The surface that the binder covers here is a mostly helical patch of shikimate kinase from Eubacteriales, the enzyme that phosphorylates shikimate on the route to the aromatic amino acids. The sequence used may be one domain of the protein.

Target sequence: MKSNIVLIGLMGSGKTTIGKKLSKLLNMKFVDVDQFIEEQFGLITKLFEKGEEYFRNIESKAVELLSSHKNSVISTGGGVVLRPKNISQLKQDGLVFYLDRPIEDIIKTVNSETRPLLKNGREILYNLRKVREPLYIQYCDYHINNVVMNNAISKIISIYKQQMNNTVD

The patch mixes greasy and polar character. Phe36, Phe41, Tyr54, Ile58, Leu65 and Leu66 supply the hydrophobic area, all from helices. Among them sit Gln35, Glu39, Gln40, Lys50, Lys61 and Glu64, also helical. Lys29, on a strand, and the loop residues His69 and Lys70 lie at the same site. A binder therefore has to cover oily side chains while satisfying charged and polar ones.

The binder is an 87-residue minibinder.

Starting design: MSIKHGYYSADVKIEVKKVKDDGKDYWISKVTIIYYRLSGADPEDTGPYPKTEEYPPSVLWNSEKDALKEALTVVDFNIKDYLGIPD

The two are predicted to dock like this:
Amino acid sequence: MKSNIVLIGLMGSGKTTIGKKLSKLLNMKFVDVDQFIEEQFGLITKLFEKGEEYFRNIESKAVELLSSHKNSVISTGGGVVLRPKNISQLKQDGLVFYLDRPIEDIIKTVNSETRPLLKNGREILYNLRKVREPLYIQYCDYHINNVVMNNAISKIISIYKQQMNNTVD
Amino acid sequence: MSIKHGYYSADVKIEVKKVKDDGKDYWISKVTIIYYRLSGADPEDTGPYPKTEEYPPSVLWNSEKDALKEALTVVDFNIKDYLGIPD
Repeated sequence: MKSNIVLIGLMGSGKTTIGKKLSKLLNMKFVDVDQFIEEQFGLITKLFEKGEEYFRNIESKAVELLSSHKNSVISTGGGVVLRPKNISQLKQDGLVFYLDRPIEDIIKTVNSETRPLLKNGREILYNLRKVREPLYIQYCDYHINNVVMNNAISKIISIYKQQMNNTVD
Repeated sequence: MSIKHGYYSADVKIEVKKVKDDGKDYWISKVTIIYYRLSGADPEDTGPYPKTEEYPPSVLWNSEKDALKEALTVVDFNIKDYLGIPD
């Protein structure tokens, strides 16, 4: 029986904010894969200095560990879909929701937060979406448009509760 | 547990215990690693040694097995990273 909610999508798509709200409303634990990596393996910026493949190996180890959670909302990094094994592990006990937020809304959020901004941030985000959205769509169980956050939250809750009620196990 | 590689060694302590959160039982792990510099190490690596690194509990687990799995993964990664052992 799948008890987890897994959130995938670009950076700034609302995974952390929506994930925390979902966990409170559903009385579930909240798990953030990137925060777990930073607490136990080191700062993500430092890990990337050793190479992207090095970071992706660490990300895969974190996903393998964290996918064993039950009754949890799991927020993932934007690149988790680059390795199909990450997704298959997360799907073992979780329903995967793709949070699709308009790029212009993501840009507003990224520019207002204290995190590294990519050079030419608009162009980079549109390119990331072009490359990664096919993977998000291919791998998700449900595609959620996050234009209005409360509507996205309500839709995820409705789907999750329906799936729990329809589960034979 | 002791691990040696090159001119360094490490002692590892793993603590796994049951805790309560909001009236429910969970499991957590804490890892402590103590690094020792052996004779022949880089002369510019002056310490201080022994060097203690602590990795506090990060997540609540529903089983002792999963808490231990986290601890072992944390140990394996951080020792290899500190000692320069390739994956």

The structures and the binding verdicts alike are computed, the verdicts resting on how the predicted interfaces score; nothing here is measured. In the starting model the binder has no placement on the target that can be trusted, so its contacts cannot be read. It is the first working design, and each mutant is compared with the working design of the moment.

## Glu70→Tyr

Residue 70 lies on the binder's helix 1. The edit trades a negatively charged side chain for a large aromatic one with a hydroxyl. What Glu70 touches is unknown, because the starting pose is unreliable.

The mutant is a poorer predicted binder, and the starting design stays in place. Tyr70 has no trustworthy contacts either, so the model does not explain the result.

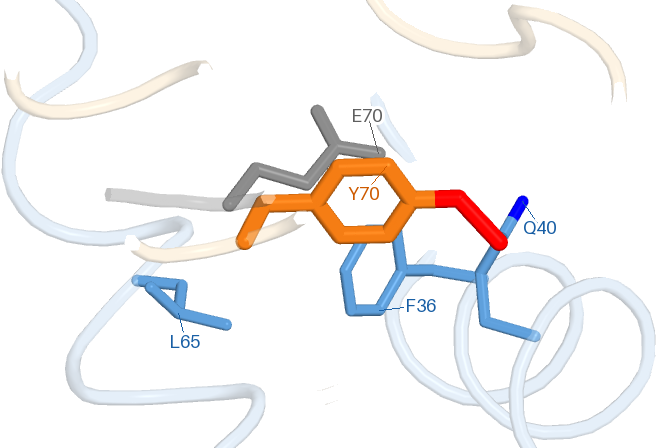
Glu70→Tyr in close-up, with the old side chain in gray, the new one in orange and the target's Phe36, Gln40 and Leu65 in blue. In every panel, a dashed line is a polar contact in that particular model; the text goes by what most predictions agree on, which may be fewer bonds.

## Leu60→Arg with Trp61→Met

Both residues sit in the binder loop that precedes helix 1. One edit replaces a greasy side chain with a long, positively charged one; the other replaces a broad aromatic ring with a slimmer, flexible chain. Neither original residue has a contact that can be read.

This double mutant scores below the working design, which is kept. The new pose is no more reliable than the old, and with two edits made together the loss cannot be pinned on either.

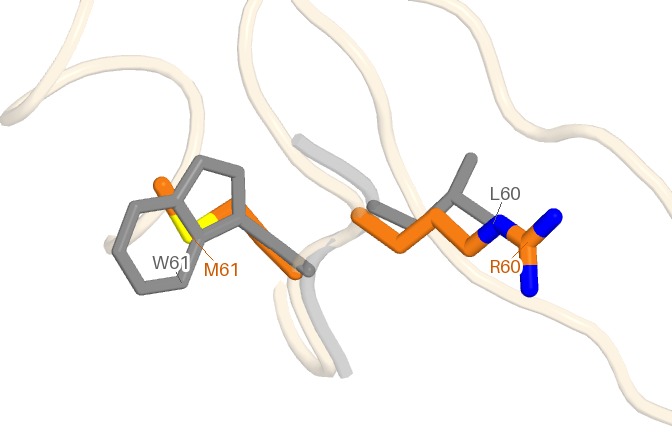
Leu60→Arg and Trp61→Met, with the old binder laid onto the new pose; no target residue is close enough to be drawn.

## Leu60→Thr with Glu70→Asp

Here the loop residue Leu60 becomes a smaller, partly polar threonine, while Glu70 on helix 1 keeps its negative charge on a shorter side chain. The contacts of both originals remain unknown.

Predicted affinity decreases, so neither edit is carried forward. No dependable contacts appear, and the pair does not show which change matters more.

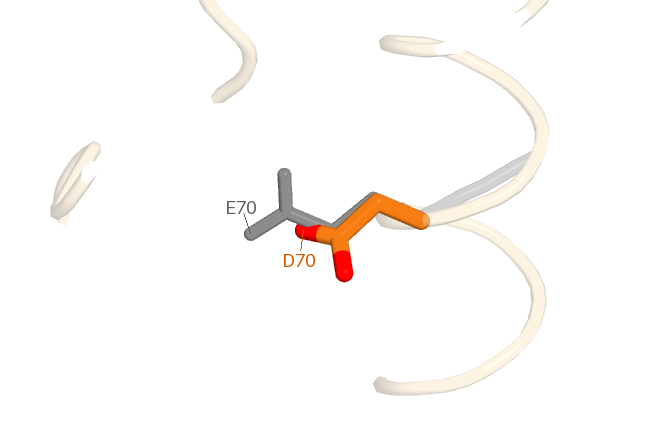
Leu60→Thr was made alongside the edit shown, Glu70→Asp, with the old binder laid onto the new pose; no target residue is close enough to be drawn.

## Asp21→Tyr with Glu70→Met

Asp21 is on the binder's strand 2, away from helix 1 in sequence. It loses its negative charge to an aromatic ring, and Glu70 loses its own to a flexible, greasy side chain. Nothing can be said of what either one touched.

The combination is expected to hurt binding, and the starting design still stands. Methionine at position 70 cannot be judged from this mutant alone, since the change at Asp21 may be masking or causing the effect.

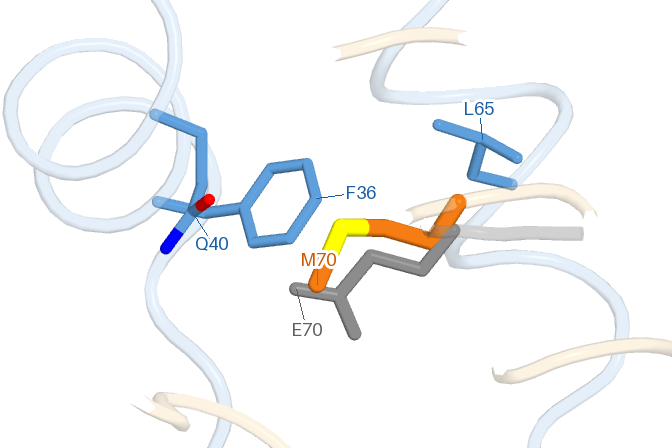
Glu70→Met in close-up, with the target's Phe36, Gln40 and Leu65.

## Asn78→Ser

Residue 78 is further along helix 1. Serine is still polar, but it is shorter than asparagine and lacks the amide group. Asn78 has no readable contact in the starting model.

The mutant scores below the working design and is set aside. Ser78 has no reliable contact to examine; a loss of polar reach is possible, but the model cannot confirm it.

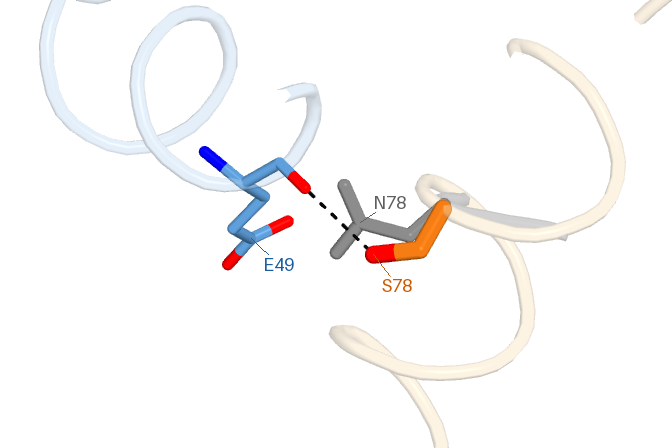
Asn78→Ser, with the old binder laid onto the new pose and the target's Glu49 drawn.

## Glu70→Leu

Back at position 70, the edit removes the charge and puts in a branched, greasy side chain of middling size. As before, there is no trustworthy record of what Glu70 touches.

This mutant is a better predicted binder and becomes the working design. Leu70 now has contacts that can be read, lying against the target's Phe36 and Gln40. Probably an uncharged side chain suits the neighborhood of Phe36 better than glutamate does, though the failure of tyrosine shows that losing the charge is not enough by itself.

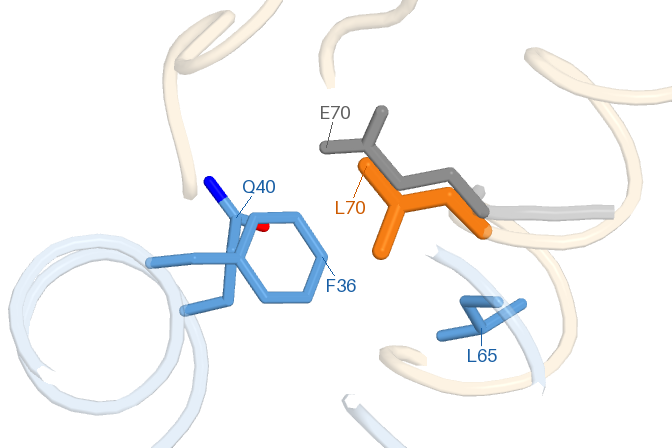
Glu70→Leu in close-up, with the target's Phe36, Gln40 and Leu65.

## Asn62→Gln

Residue 62 is in the loop before helix 1. In the working design Asn62 only grazes the target's Ser68, His69 and Lys70. Glutamine carries the same amide group on a side chain one carbon longer.

Predicted affinity increases, and Gln62 is carried forward. Its side chain hydrogen-bonds to the backbone of Lys70 and also rests against that residue. The likely gain is reach: the longer chain brings the amide to a partner that asparagine does not engage.

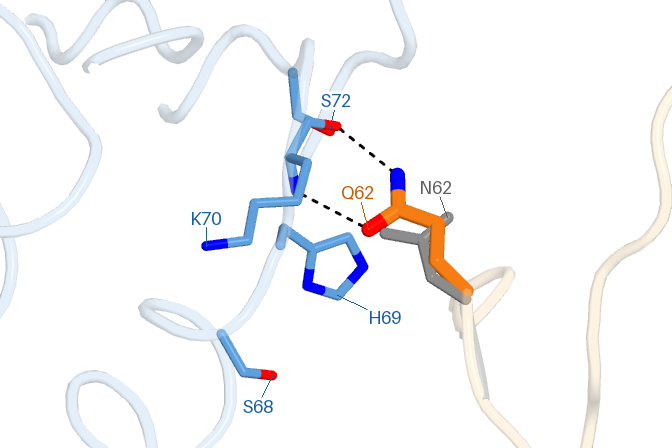
Asn62→Gln in close-up, with the target's Ser68, His69, Lys70 and Ser72.

## Gln62→Leu

This edit tests the same loop position with a side chain that can cover a surface but cannot hydrogen-bond. Gln62 holds the backbone of Lys70 and packs against Lys70.

The mutant scores below the working design, so Gln62 stays. Leu62 keeps the packing on Lys70 but gives up the hydrogen bond. Elsewhere Tyr55 gains contact with Gln40, Val59 with Val31 and Thr73 with Lys61, while Leu70 loses Gln40. Those gains do not rescue the prediction, which suggests that the lost hydrogen bond matters.

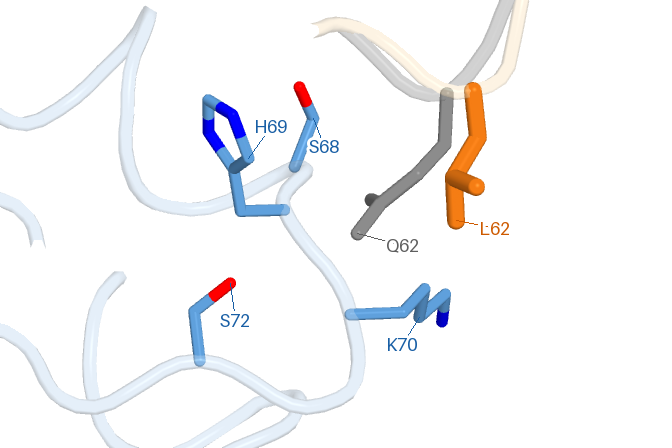
Gln62→Leu in close-up, with the target's Ser68, His69, Lys70 and Ser72.

## Leu70→Ser

The helix 1 residue Leu70, which packs against Phe36 and Gln40, is cut back to a small, polar serine.

This is a far better predicted binder, by a large margin, and Ser70 enters the working design. Ser70 leaves Phe36 and Gln40 and sits against Leu65 instead, while Tyr55 of the binder gains packing on Gln40. The small side chain may relieve crowding and let its surroundings settle, but these modest contact changes do not fully account for so large a gain.

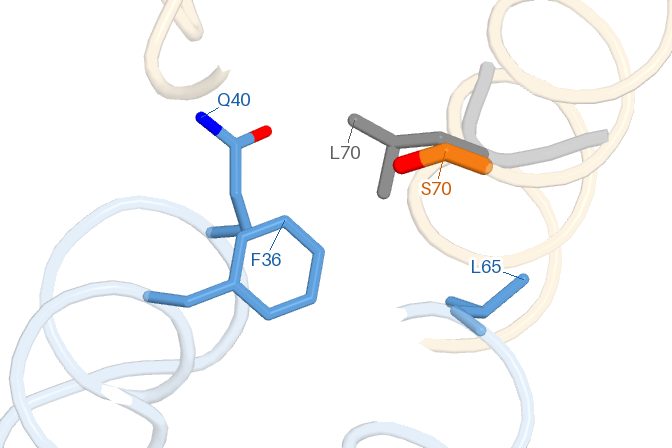
Leu70→Ser in close-up, with the target's Phe36, Gln40 and Leu65.

## Pro57→Ser with Asn78→His

Pro57, in the loop after strand 4, makes no steady contact with the target. Asn78, on helix 1, hydrogen-bonds through its side chain to the backbone of Gln40. The edits place a small, flexible residue in the loop and an aromatic, polar ring on the helix.

The pair is expected to help, and both edits are carried forward. His78 keeps the hydrogen bond to Gln40's backbone and adds packing on Phe41; Ser57 makes only glancing contact with Phe36, Glu39 and Gln40. Nearby, the backbones of Tyr55 and Ser58 gain hydrogen bonds to Gln40 and Glu39, and Ser58 gains another to Gln35. Ser58's packing on Glu39 and Thr73's on Phe41 are lost. Replacing rigid proline may ease the loop into place, but the two edits' shares cannot be separated.

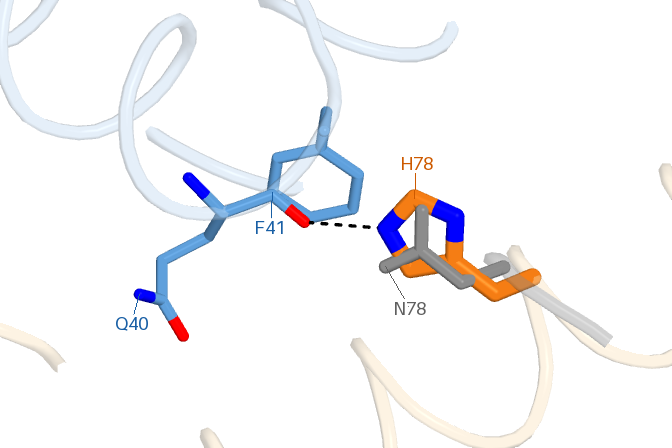
Asn78→His in close-up, with the target's Gln40 and Phe41.

## Ser70→Glu

This edit returns glutamate to position 70, now within a much changed binder. Ser70 rests against Leu65.

Predicted affinity decreases, and serine is retained. Glu70 packs on Phe36 rather than Leu65, and the hydrogen bonds recently gained by Tyr55 and Ser58 to Gln40, Gln35 and Glu39 disappear. A longer, charged side chain appears to fit poorly here and to disturb the neighboring loop.

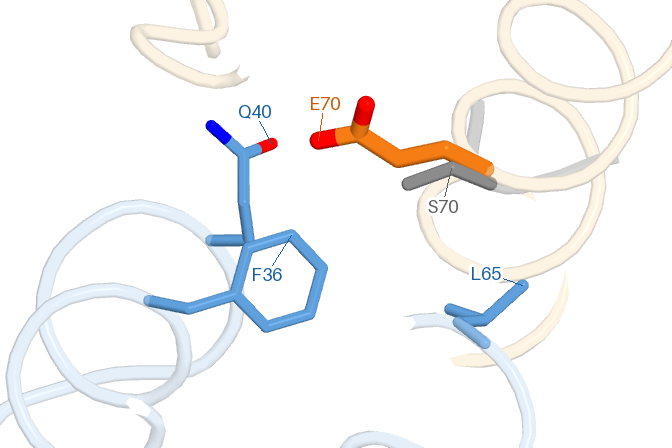
Ser70→Glu in close-up, with the target's Phe36, Gln40 and Leu65.

## Leu60→Phe

Leu60, in the binder's loop, packs on Lys29 of the target. Phenylalanine keeps the greasy character but is larger and aromatic.

The prediction is essentially unchanged, so the working design keeps leucine. Phe60 packs on the same lysine. Either hydrophobic side chain probably covers the carbon chain of Lys29 about equally well.

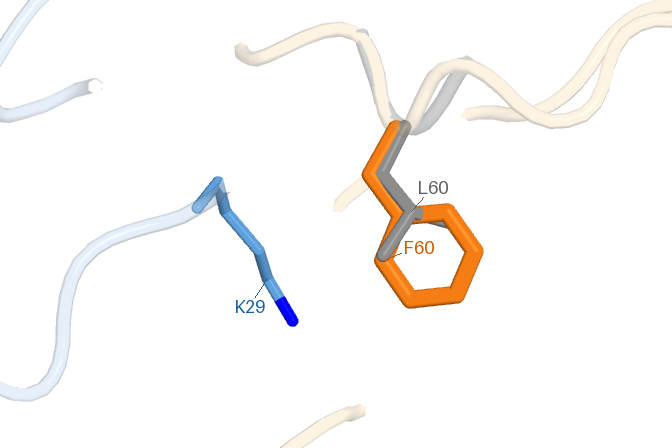
Leu60→Phe in close-up, with the target's Lys29.

## Ser70→Lys

Position 70 now receives a long, positively charged side chain in place of the serine that sits against Leu65.

The mutant is a poorer predicted binder, and Ser70 remains. Lys70 actually touches more of the target, packing on Phe36, Gln40 and Leu65 and hydrogen-bonding to Gln40. In exchange, Tyr55's backbone hydrogen bond to Gln40 is lost, along with Val59's packing on Leu66 and Val74's on Phe41. The bulk of the new side chain probably costs more around it than its own contacts return.

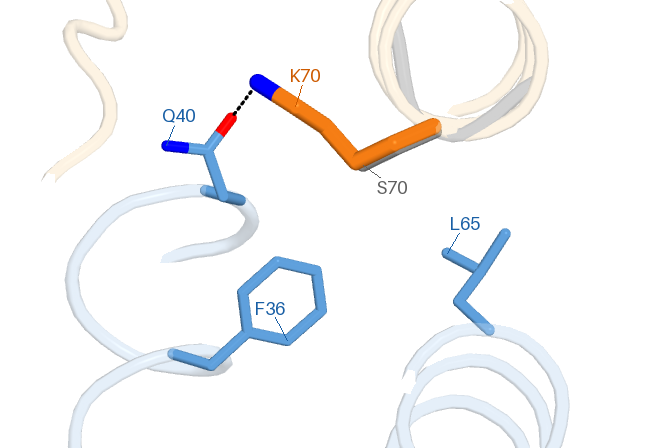
Ser70→Lys in close-up, with the target's Phe36, Gln40 and Leu65.

## Tyr55→Phe

Tyr55, on strand 4, packs on Gln40 and hydrogen-bonds to it through its backbone. The edit removes only the side chain's hydroxyl.

The mutant scores level with the working design, which is left as it is. Phe55 keeps both contacts, so the hydroxyl seems to contribute little here; the ring and the backbone do the visible work.

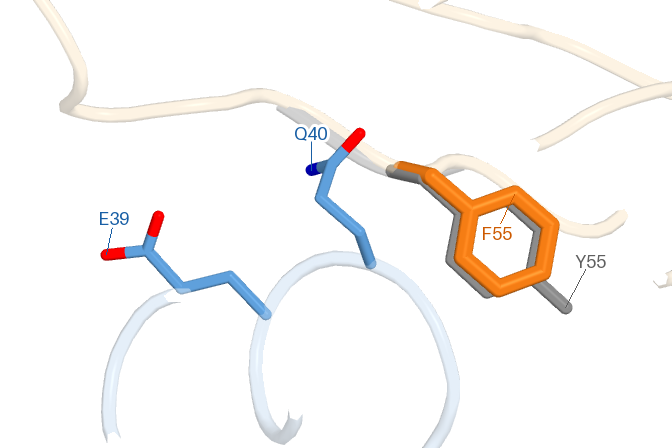
Tyr55→Phe in close-up, with the target's Glu39 and Gln40.

## His78→Lys

His78, on helix 1, hydrogen-bonds to the backbone of Gln40 and packs on Phe41. Lysine is longer, flexible and positively charged, with no ring.

This edit is expected to hurt, and histidine is kept. Lys78 still packs on Phe41, but its hydrogen bond moves to Phe41's own backbone, and Tyr55 loses its packing on Gln40. The flexible, charged chain seems a weaker substitute for the compact ring.

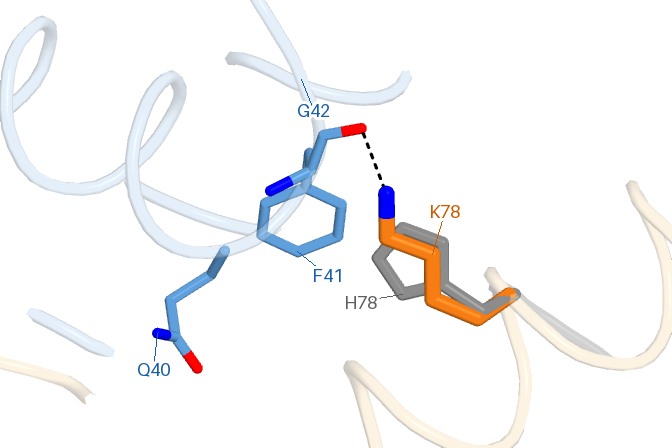
His78→Lys in close-up, with the target's Gln40, Phe41 and Gly42.

## The finished design

The overall best is the working design that carries Pro57→Ser, Asn62→Gln, Glu70→Ser and Asn78→His relative to the start. It is a far better predicted binder than the starting design, and its modelled interface is now confident.

Final design: MSIKHGYYSADVKIEVKKVKDDGKDYWISKVTIIYYRLSGADPEDTGPYPKTEEYPSSVLWQSEKDALKSALTVVDFHIKDYLGIPD

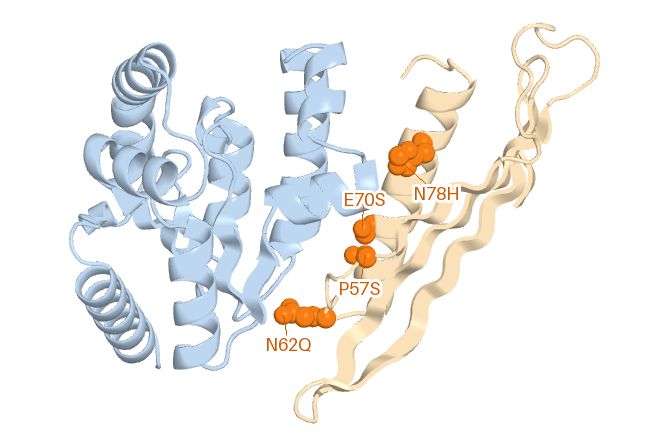
The whole final complex, with the target in pale blue, the binder in pale orange and the side chains that differ from the start as orange spheres.

## What this target wants from a binder

The predictions favor a greasy core framed by well-placed polar contacts. Val59 and Trp61 cover Phe36 and Leu66, with Trp61 also reaching Leu65 and His69. On helix 1, Thr73, Val74 and Phe77 cover Lys61, Leu65, Gln40, Phe41, Tyr54 and Ile58. These positions call for hydrophobic or compact side chains, though only Trp61 was varied, and only alongside Leu60.

Position 60 needs a greasy side chain over Lys29, and leucine and phenylalanine serve equally. Arginine and threonine there appeared only in losing pairs, so the case against them is suggestive. Position 55 wants an aromatic ring, with or without the hydroxyl.

Position 62 favors glutamine, long enough to hydrogen-bond to Lys70's backbone. Position 78 favors a side chain that both holds Gln40's backbone and packs on Phe41; histidine does so, although its gain came together with Pro57→Ser. Position 70 favors small, polar serine. Leucine improves on glutamate but falls far short of serine, and long charged side chains are best avoided there, even when they add contacts.

Charge pairing also belongs in the design: Asp21 meets Lys29, and Asp81 meets Lys50. Keeping both acids is sensible, but Asp21 was changed only together with Glu70, and Asp81 was never tested.